# Reading an antibody interface on a PaaI family thioesterase

The target is a PaaI family thioesterase from Curvibacter, and the binder is an antibody Fv. The site spans the exposed face of neighbouring strands, their adjoining loops and one side of a helix.

Target sequence: MGRGPDPVHDAELQHCHLLHRALHEAARTRLQDASRPLALVDLSLVFNGPAEGPLLARGLVTGGGRSVCFCEAELVDDAQRLVARAMGTFRYRPPGPATP

Starting Fv: VH: EVQLVQSGRGLVRPGGSLRLSCAASGFTFSSYAMSWVRQGPGMGLEWVSTIIDEDGNTYYVDSVKGRFTISRDNSKDTLFLHMTSLRAEDTAVYYCAKKLVPLFGEELTGSWGQGTLVTVSS VL: DIVMTQSPSTLSASVGDRVTITCRASQSVGYLLAWYQQKPGKAPKLLMYKVSNLATGVPSRFSGSGSGTEFTLTISSLQTDDFATYYCQKDSLSRMTFGPGTKVEIK

Folding the sequences together gives this model.
Amino acid sequence: MGRGPDPVHDAELQHCHLLHRALHEAARTRLQDASRPLALVDLSLVFNGPAEGPLLARGLVTGGGRSVCFCEAELVDDAQRLVARAMGTFRYRPPGPATP
Amino acid sequence: EVQLVQSGRGLVRPGGSLRLSCAASGFTFSSYAMSWVRQGPGMGLEWVSTIIDEDGNTYYVDSVKGRFTISRDNSKDTLFLHMTSLRAEDTAVYYCAKKLVPLFGEELTGSWGQGTLVTVSS
Amino acid sequence: DIVMTQSPSTLSASVGDRVTITCRASQSVGYLLAWYQQKPGKAPKLLMYKVSNLATGVPSRFSGSGSGTEFTLTISSLQTDDFATYYCQKDSLSRMTFGPGTKVEIK
Repeated sequence: MGRGPDPVHDAELQHCHLLHRALHEAARTRLQDASRPLALVDLSLVFNGPAEGPLLARGLVTGGGRSVCFCEAELVDDAQRLVARAMGTFRYRPPGPATP
Repeated sequence: EVQLVQSGRGLVRPGGSLRLSCAASGFTFSSYAMSWVRQGPGMGLEWVSTIIDEDGNTYYVDSVKGRFTISRDNSKDTLFLHMTSLRAEDTAVYYCAKKLVPLFGEELTGSWGQGTLVTVSS
Repeated sequence: DIVMTQSPSTLSASVGDRVTITCRASQSVGYLLAWYQQKPGKAPKLLMYKVSNLATGVPSRFSGSGSGTEFTLTISSLQTDDFATYYCQKDSLSRMTFGPGTKVEIK
């Protein structure tokens, strides 16, 4: 039986997805306007080691202005050890036209 | 102020179904895992189920697997427990609870709902 | 799965007494060991977390200690408000594992 995809690589992609989603949620919460689109400008990740069991990511706004938002996120495993961290910048865009 | 406000009491016959709800406020609901814990009459606390996120990361005590489904609606800050094939031994007060998750060095502010009495009786 | 036990199951004490409750785990647990206080008809209240940290609003007469498989909750001078059932709890993201409880009663 051959091996499936590289489990370390697959885990890193999953961690990135969770962290990115947490950053996006944090940036959205700052605006409190669900209709405004966000665009990712940059994303930086640090992987601290392997994870055990289920994962949870949570984001926090660290700064910004009218048009940009700086965020951080932390990812913990089942034993609540820090597995990875992320930093990201989002640009706020004008809302799309309202549809009657 | 963290608040968890649960649905009212339920009376159901064996084999019946019931859905519990828990409305959350005062914290970023989507950032926390949530659990249900129950307490039978005169009994200790028993963990029932946990939901980590909206992607189906769910966990159950063996006695309820296949019968109970935990779910959440992050857009409405609400936690649910859908119970089916109910048995007399499921009679308990059911509590929803915010999981203790110390991210960004935060102090833990554990919070539980007021409890919902579920009675399964002929 | 970790099995949690507590001793004693019931404890009779007077106001002013020093009370110690023991929690034991079947395997070494991490630092995510909590204590809850529950009074009849009420939801459990978080008392201690990470072994020795007081939850917000909990009086300093409560203290926690332990490591590995054995943990203690101590009330240095029991007050009338402290007659309740106390549960230890091992936490993780996916589960909550409770001890069976220790009831502290008026002597």

HC and LC mark the binder's heavy and light chain residues, numbered sequentially along each chain rather than by an antibody scheme. On the target, the helix presents R21 and E25, the strands L56 to L60 and E72 to V76, and the loops P54, L55 and D77 to Q80.

All structures and outcomes here are computed predictions, not measurements. Each mutant is built from and compared with the incumbent, the best design so far.

## The strands and their adjoining loops

Following HC S31G and LC D91Y, the complex is predicted to be more stable, and this mutant becomes the incumbent. HC S31 rests against target R58, whereas glycine hydrogen-bonds to it through the backbone, perhaps helped by its flexibility. LC Y91 turns a marginal contact with target Q80 into real packing, while LC L32 loses its own contact there. Neither edit can be credited alone.

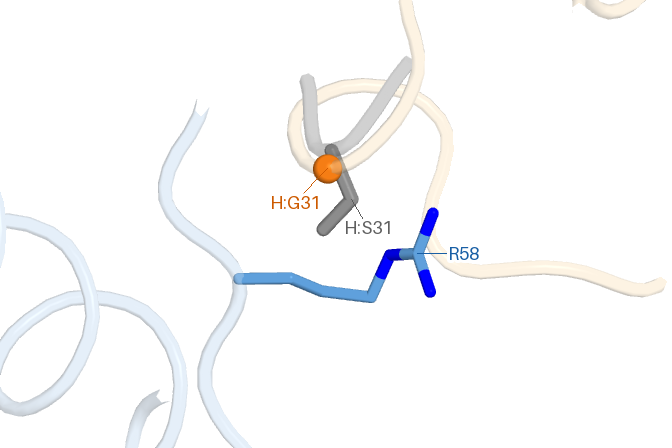
HC S31G beside target R58, with the old side chain in gray, the new in orange and the target in blue. These views use one predicted model apiece and draw its polar contacts as dashes; the text goes by what most predictions agree on, which may be fewer bonds.

HC I52S with HC F104A sends predicted binding far below the incumbent's. HC I52 lies against target L56, and HC F104 spreads across target R58 to L60 and E72 to E74, with a backbone hydrogen bond to E74. The mutant cannot be placed reliably, so its contacts are unknown, but removing so much hydrophobic surface is a likely cause.

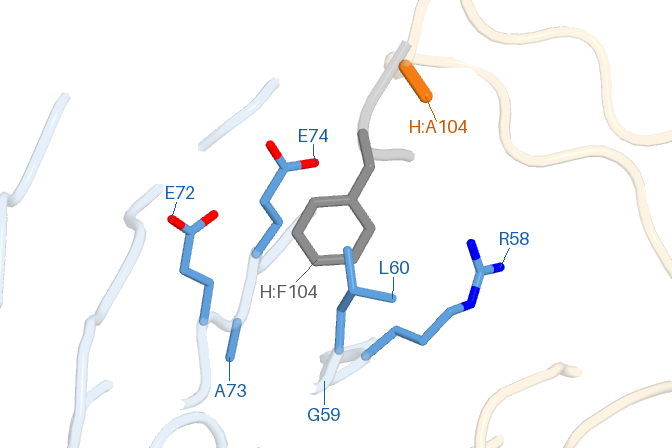
HC F104A, overlaid on the earlier pose, with target R58 to L60 and E72 to E74.

The HC G31K and HC L100M changes seem to hurt modelled binding, and both are dropped. Lysine gives up the backbone hydrogen bond to target R58 and only grazes L56 and R58, while methionine keeps the backbone bond to target Q80. Gains elsewhere, including a hydrogen bond from HC Y32 to target R58, do not compensate. A positive charge beside arginine may be the problem, though this pair cannot establish that.

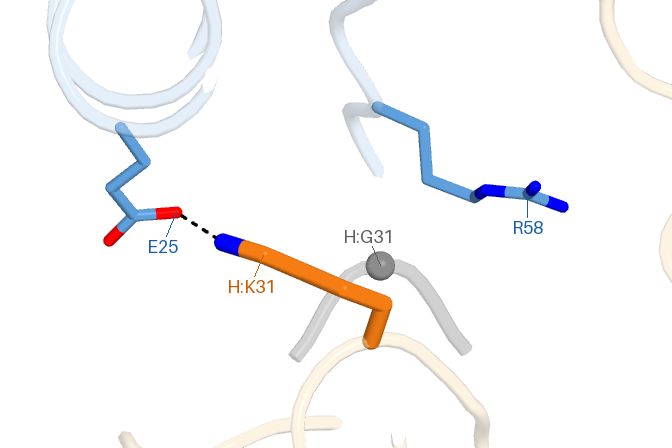
HC G31K with target E25 and R58.

Predicted binding with HC F104N and LC L93W worsens sharply, and no dependable pose emerges. In the incumbent, LC L93 nestles among target P54 to L56, D77 and D78, its backbone hydrogen-bonded to D78. Tryptophan may be too large for that space, while asparagine is a small, polar substitute for the ring covering the strands. Either could account for the loss.

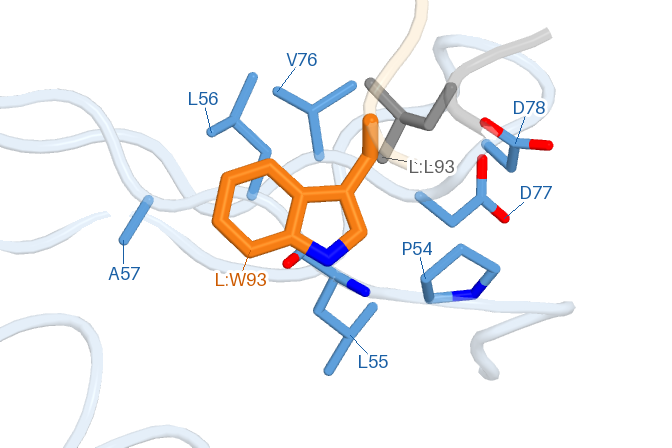
LC L93W among target P54 to A57 and V76 to D78.

For HC L103A, the computed call is roughly unchanged binding, so the incumbent stays. Leucine leans on target R58 and V76; alanine only brushes V76 and Q80. HC F104 picks up target L56 and V76, possibly offsetting the lost packing of HC V101 and the lost backbone bonds from HC G31 and HC V101 to target R58. The leucine appears dispensable despite its contacts.

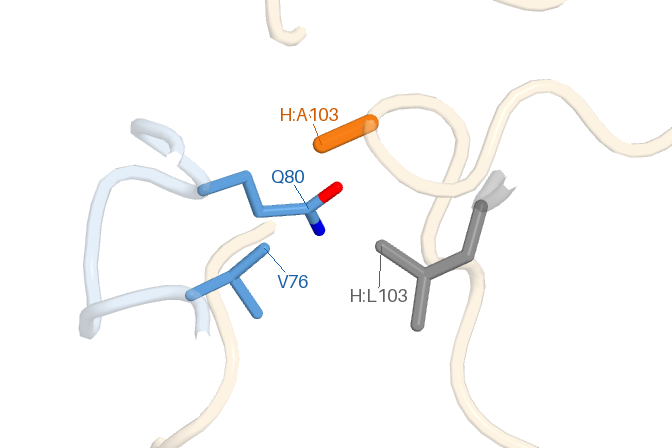
HC L103A near target V76 and Q80, with the old binder overlaid on the new pose.

Following HC L103P and LC L93Y, the modelled complex is far less stable, and the mutant has no trustworthy pose. Since alanine is tolerated at HC 103, losing that leucine's contacts is an unlikely explanation. More plausibly, proline distorts CDR-H3, tyrosine crowds the space between the target loops, or both.

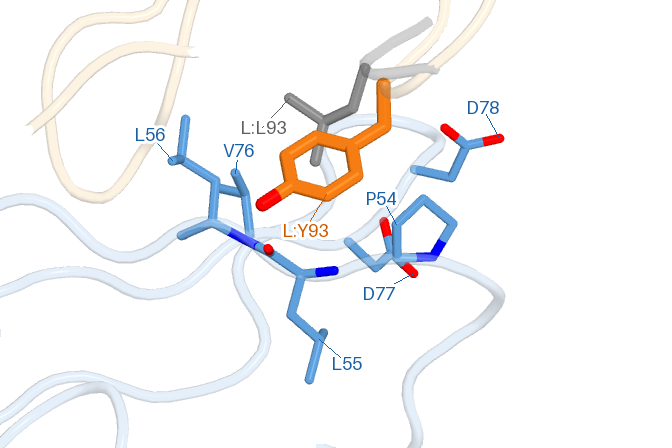
LC L93Y, overlaid on the earlier pose, with target P54 to L56 and V76 to D78.

## The helix and the heavy chain loops

HC E54Q raises predicted binding and joins the incumbent. The glutamate has no consistent target contact, but glutamine lies against target R21 and hydrogen-bonds to E25, and HC D53 gains a salt bridge to R21. HC 53 to 55 are all acidic before this edit, so neutralising the middle one probably eases repulsion from target E25 and within the loop itself.

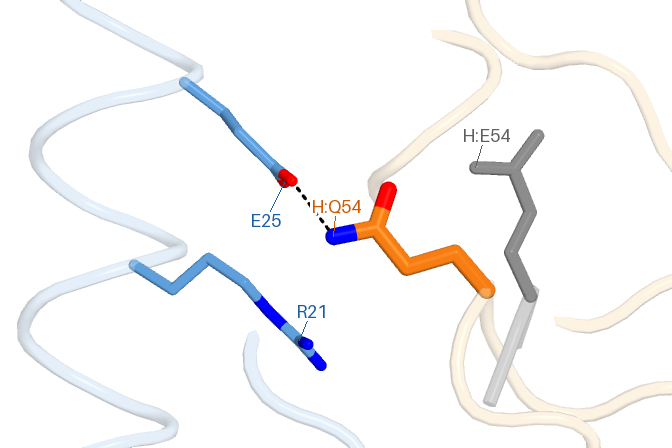
HC E54Q with target R21 and E25.

The HC S30N and HC D55T changes appear to hurt in the model and are discarded. HC 30 only skims target E25 with either side chain. Threonine, however, cannot keep the salt bridge from HC D55 to target R21, and HC Q54 loses its hold on the helix too. The contacts point toward the missing charge, although it is not tested alone.

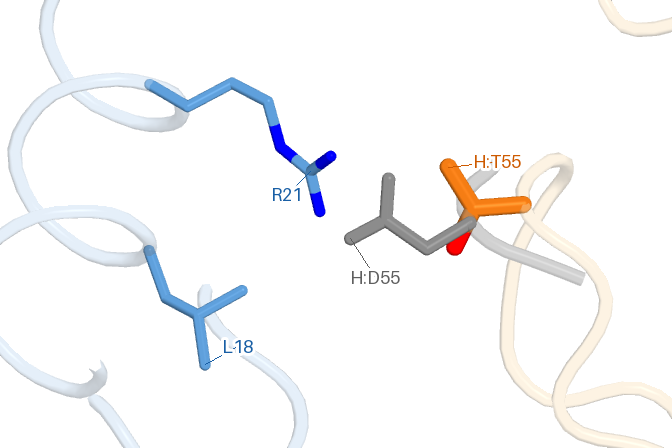
HC D55T with target L18 and R21.

Expected binding with HC S30Y and HC P102E improves, and both edits carry forward. Tyrosine is long enough to lie against target E25, which serine scarcely reaches. HC 102 stays at the fringe of target Q80, so the contacts reveal no role for its glutamate. LC L93 trades target D77 for P54, and the hydrogen bonds from HC Q54 to target E25 and HC V101 to target R58 disappear. Added helix coverage may outweigh those losses, but the credit belongs to the pair.

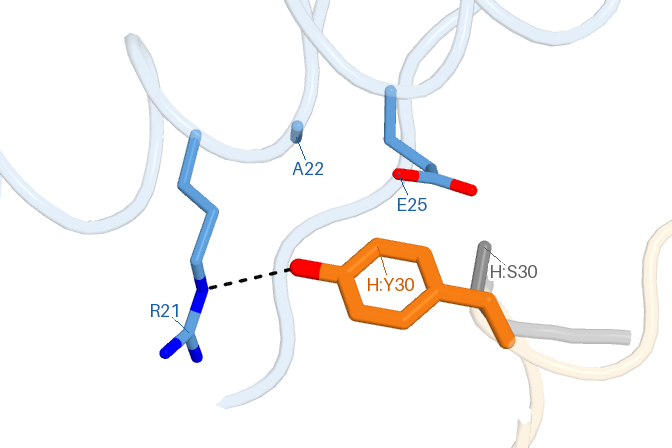
HC S30Y with target R21, A22 and E25.

For HC D53E with LC Y91H, the prediction is weaker binding than the incumbent's. The longer acid preserves the salt bridge to target R21. The smaller histidine makes only slight contact with target Q80, and nearby, target D78 loses its packing with LC S92 and its backbone-to-backbone bond with LC L93. This suggests that CDR-L3 loosens.

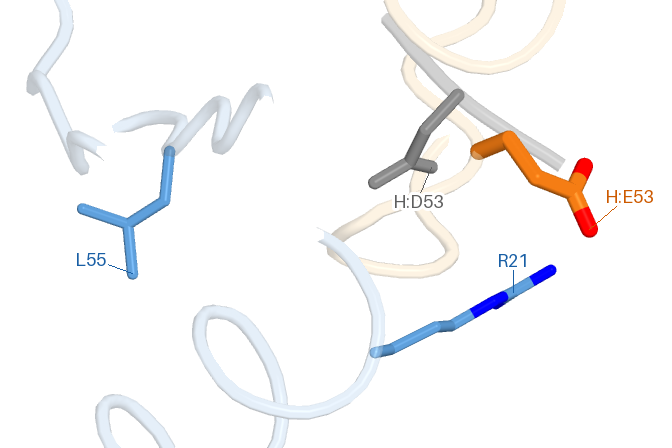
HC D53E with target R21 and L55.

Following HC Y30N and HC D53S, the complex is computed to be less stable. Asparagine hardly reaches target E25, serine forfeits the salt bridge to target R21, and HC V101 leaves target L56. Both edits thin the contact with the helix, which new light chain contacts at target D77 and Q80 apparently cannot repay.

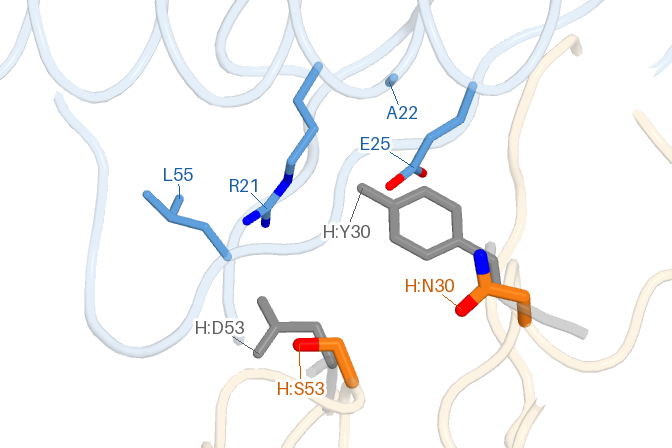
HC Y30N and HC D53S with target R21, A22, E25 and L55.

## The strand face around target R58

HC G31K on its own takes predicted binding far below the incumbent's. Lysine lies along target R58 and hydrogen-bonds to the backbone of G59, but glycine's backbone bond to R58 is gone. That bond also vanishes with HC L103A at no evident cost, so added bulk or charge repulsion is the likelier explanation. New contacts do not guarantee a better interface.

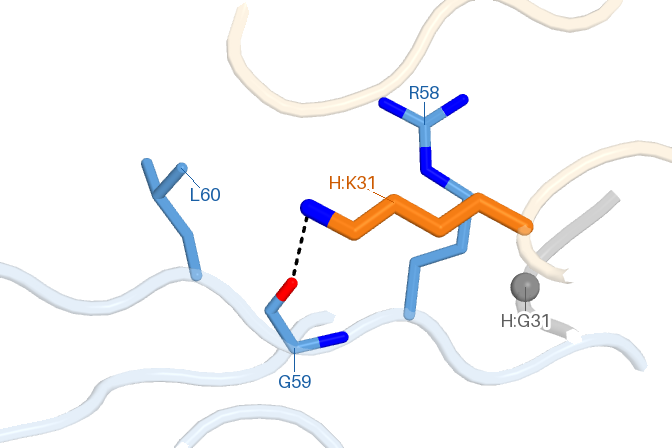
HC G31K with target R58, G59 and L60.

The HC L103F and HC F104K changes seem to hurt computed binding. Phenylalanine at HC 103 extends that position's reach to target L56 and A57. Lysine at HC 104 forms a salt bridge with target E72 and keeps the backbone bond to E74, but the ring's broad packing is lost. An exposed ion pair, which must compete with water, may be a poor exchange for that coverage.

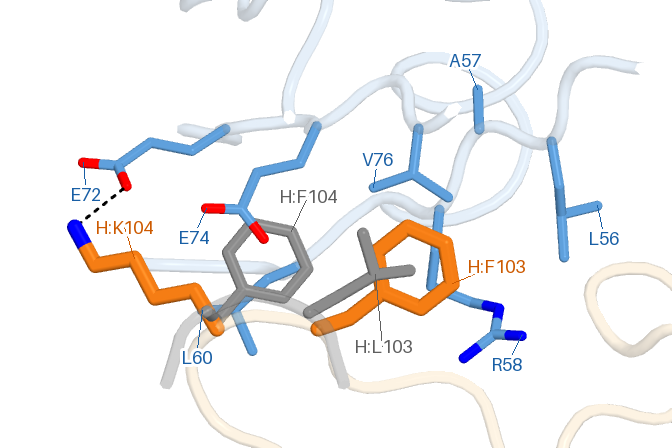
HC L103F and HC F104K with target L56 to R58, L60, E72, E74 and V76.

## The target D78 loop and the rim of the site

Modelled binding with LC S94P worsens. Serine hydrogen-bonds to target D78 through both side chain and backbone. Proline has neither a hydroxyl nor a backbone NH to donate, which plausibly explains why it makes no lasting contact. HC K99 gains a salt bridge to target D78, but HC I52 lets go of target L56, and HC L100 and LC Y91 let go of target Q80.

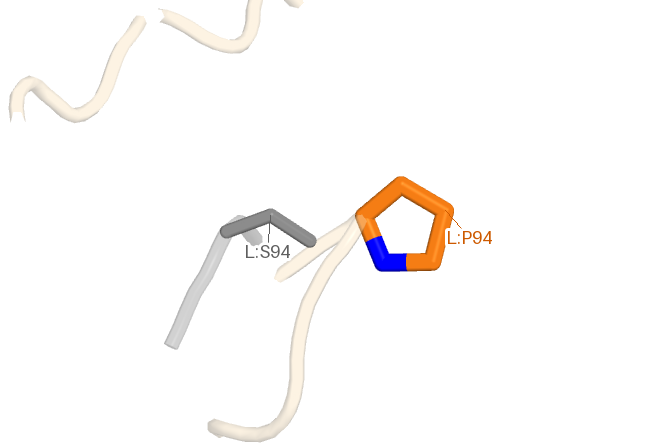
LC S94P, with the old binder overlaid on the new pose and no target residue near enough to draw.

For HC D55N with LC L32F, the computed call is weakened binding. Phenylalanine keeps the contact with target A79 and adds Q80, while asparagine loses the salt bridge to target R21. Asparagine is close to aspartate in shape, so this result and the threonine mutant both suggest that charge matters at HC 55, though each includes a second edit.

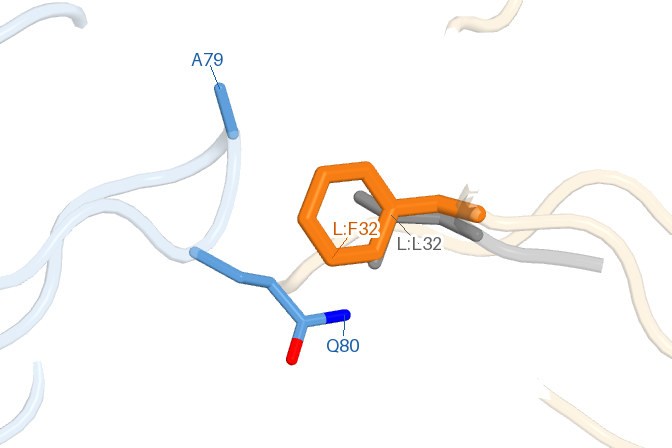
LC L32F with target A79 and Q80.

Following HC Y30Q and HC G31N, the predicted complex is less stable, and the incumbent stands. Glutamine only brushes target E25 and T29, where tyrosine sits against E25. Asparagine touches target R58 without the backbone bond, much as the starting serine does. Lost aromatic surface and added bulk may both contribute.

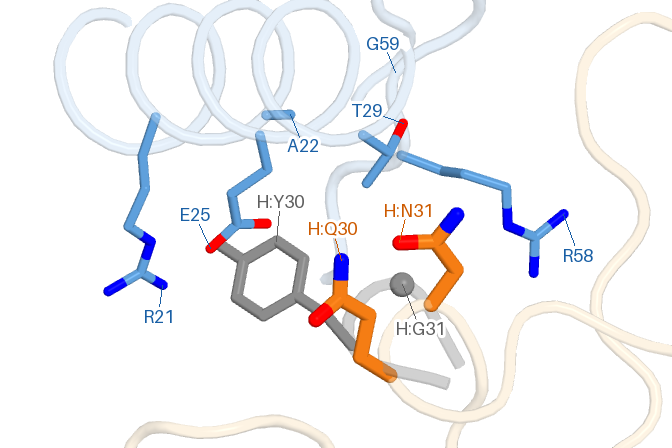
HC Y30Q and HC G31N with target R21, A22, E25, T29, R58 and G59.

## The whole interface

The best design carries HC S30Y, HC S31G, HC E54Q, HC P102E and LC D91Y. It is predicted to bind far better than the starting Fv, with a confidently modelled interface.

Final Fv: VH: EVQLVQSGRGLVRPGGSLRLSCAASGFTFYGYAMSWVRQGPGMGLEWVSTIIDQDGNTYYVDSVKGRFTISRDNSKDTLFLHMTSLRAEDTAVYYCAKKLVELFGEELTGSWGQGTLVTVSS VL: DIVMTQSPSTLSASVGDRVTITCRASQSVGYLLAWYQQKPGKAPKLLMYKVSNLATGVPSRFSGSGSGTEFTLTISSLQTDDFATYYCQKYSLSRMTFGPGTKVEIK

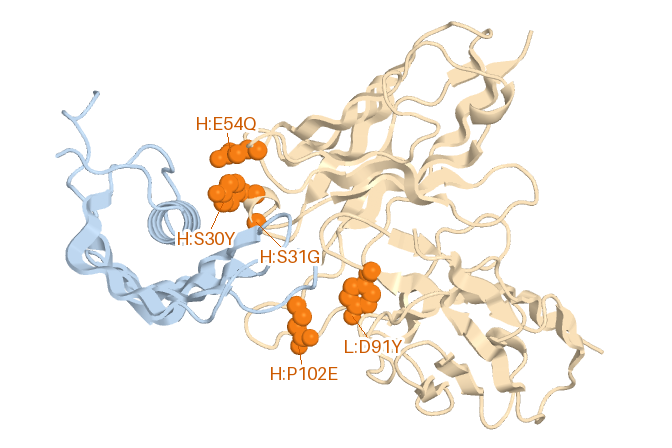
The final complex, with the target in pale blue, the binder in pale orange and side chains that differ from the start as orange spheres.

On the strands, the predictions favor phenylalanine at HC 104 and glycine at HC 31 beside target R58, which also meets HC Y32 and the acidic HC E106. Hydrophobic HC I52 and HC V101 cover target L56, while HC 103 tolerates alanine. At the helix, they favor acids at HC 53 and HC 55 for target R21, neutral glutamine between them, and tyrosine at HC 30 against target E25. At the loops, they favor leucine at LC 93, hydrogen-bonding serine at LC 94 for target D78, and tyrosine at LC 91 against target Q80.

Single edits give the clearest things to avoid: lysine at HC 31, proline at LC 94 and glutamate at HC 54. Paired edits argue less directly against removing the ring at HC 104 or HC 30, putting a large aromatic at LC 93 or proline at HC 103, and neutralising the acids that face target R21.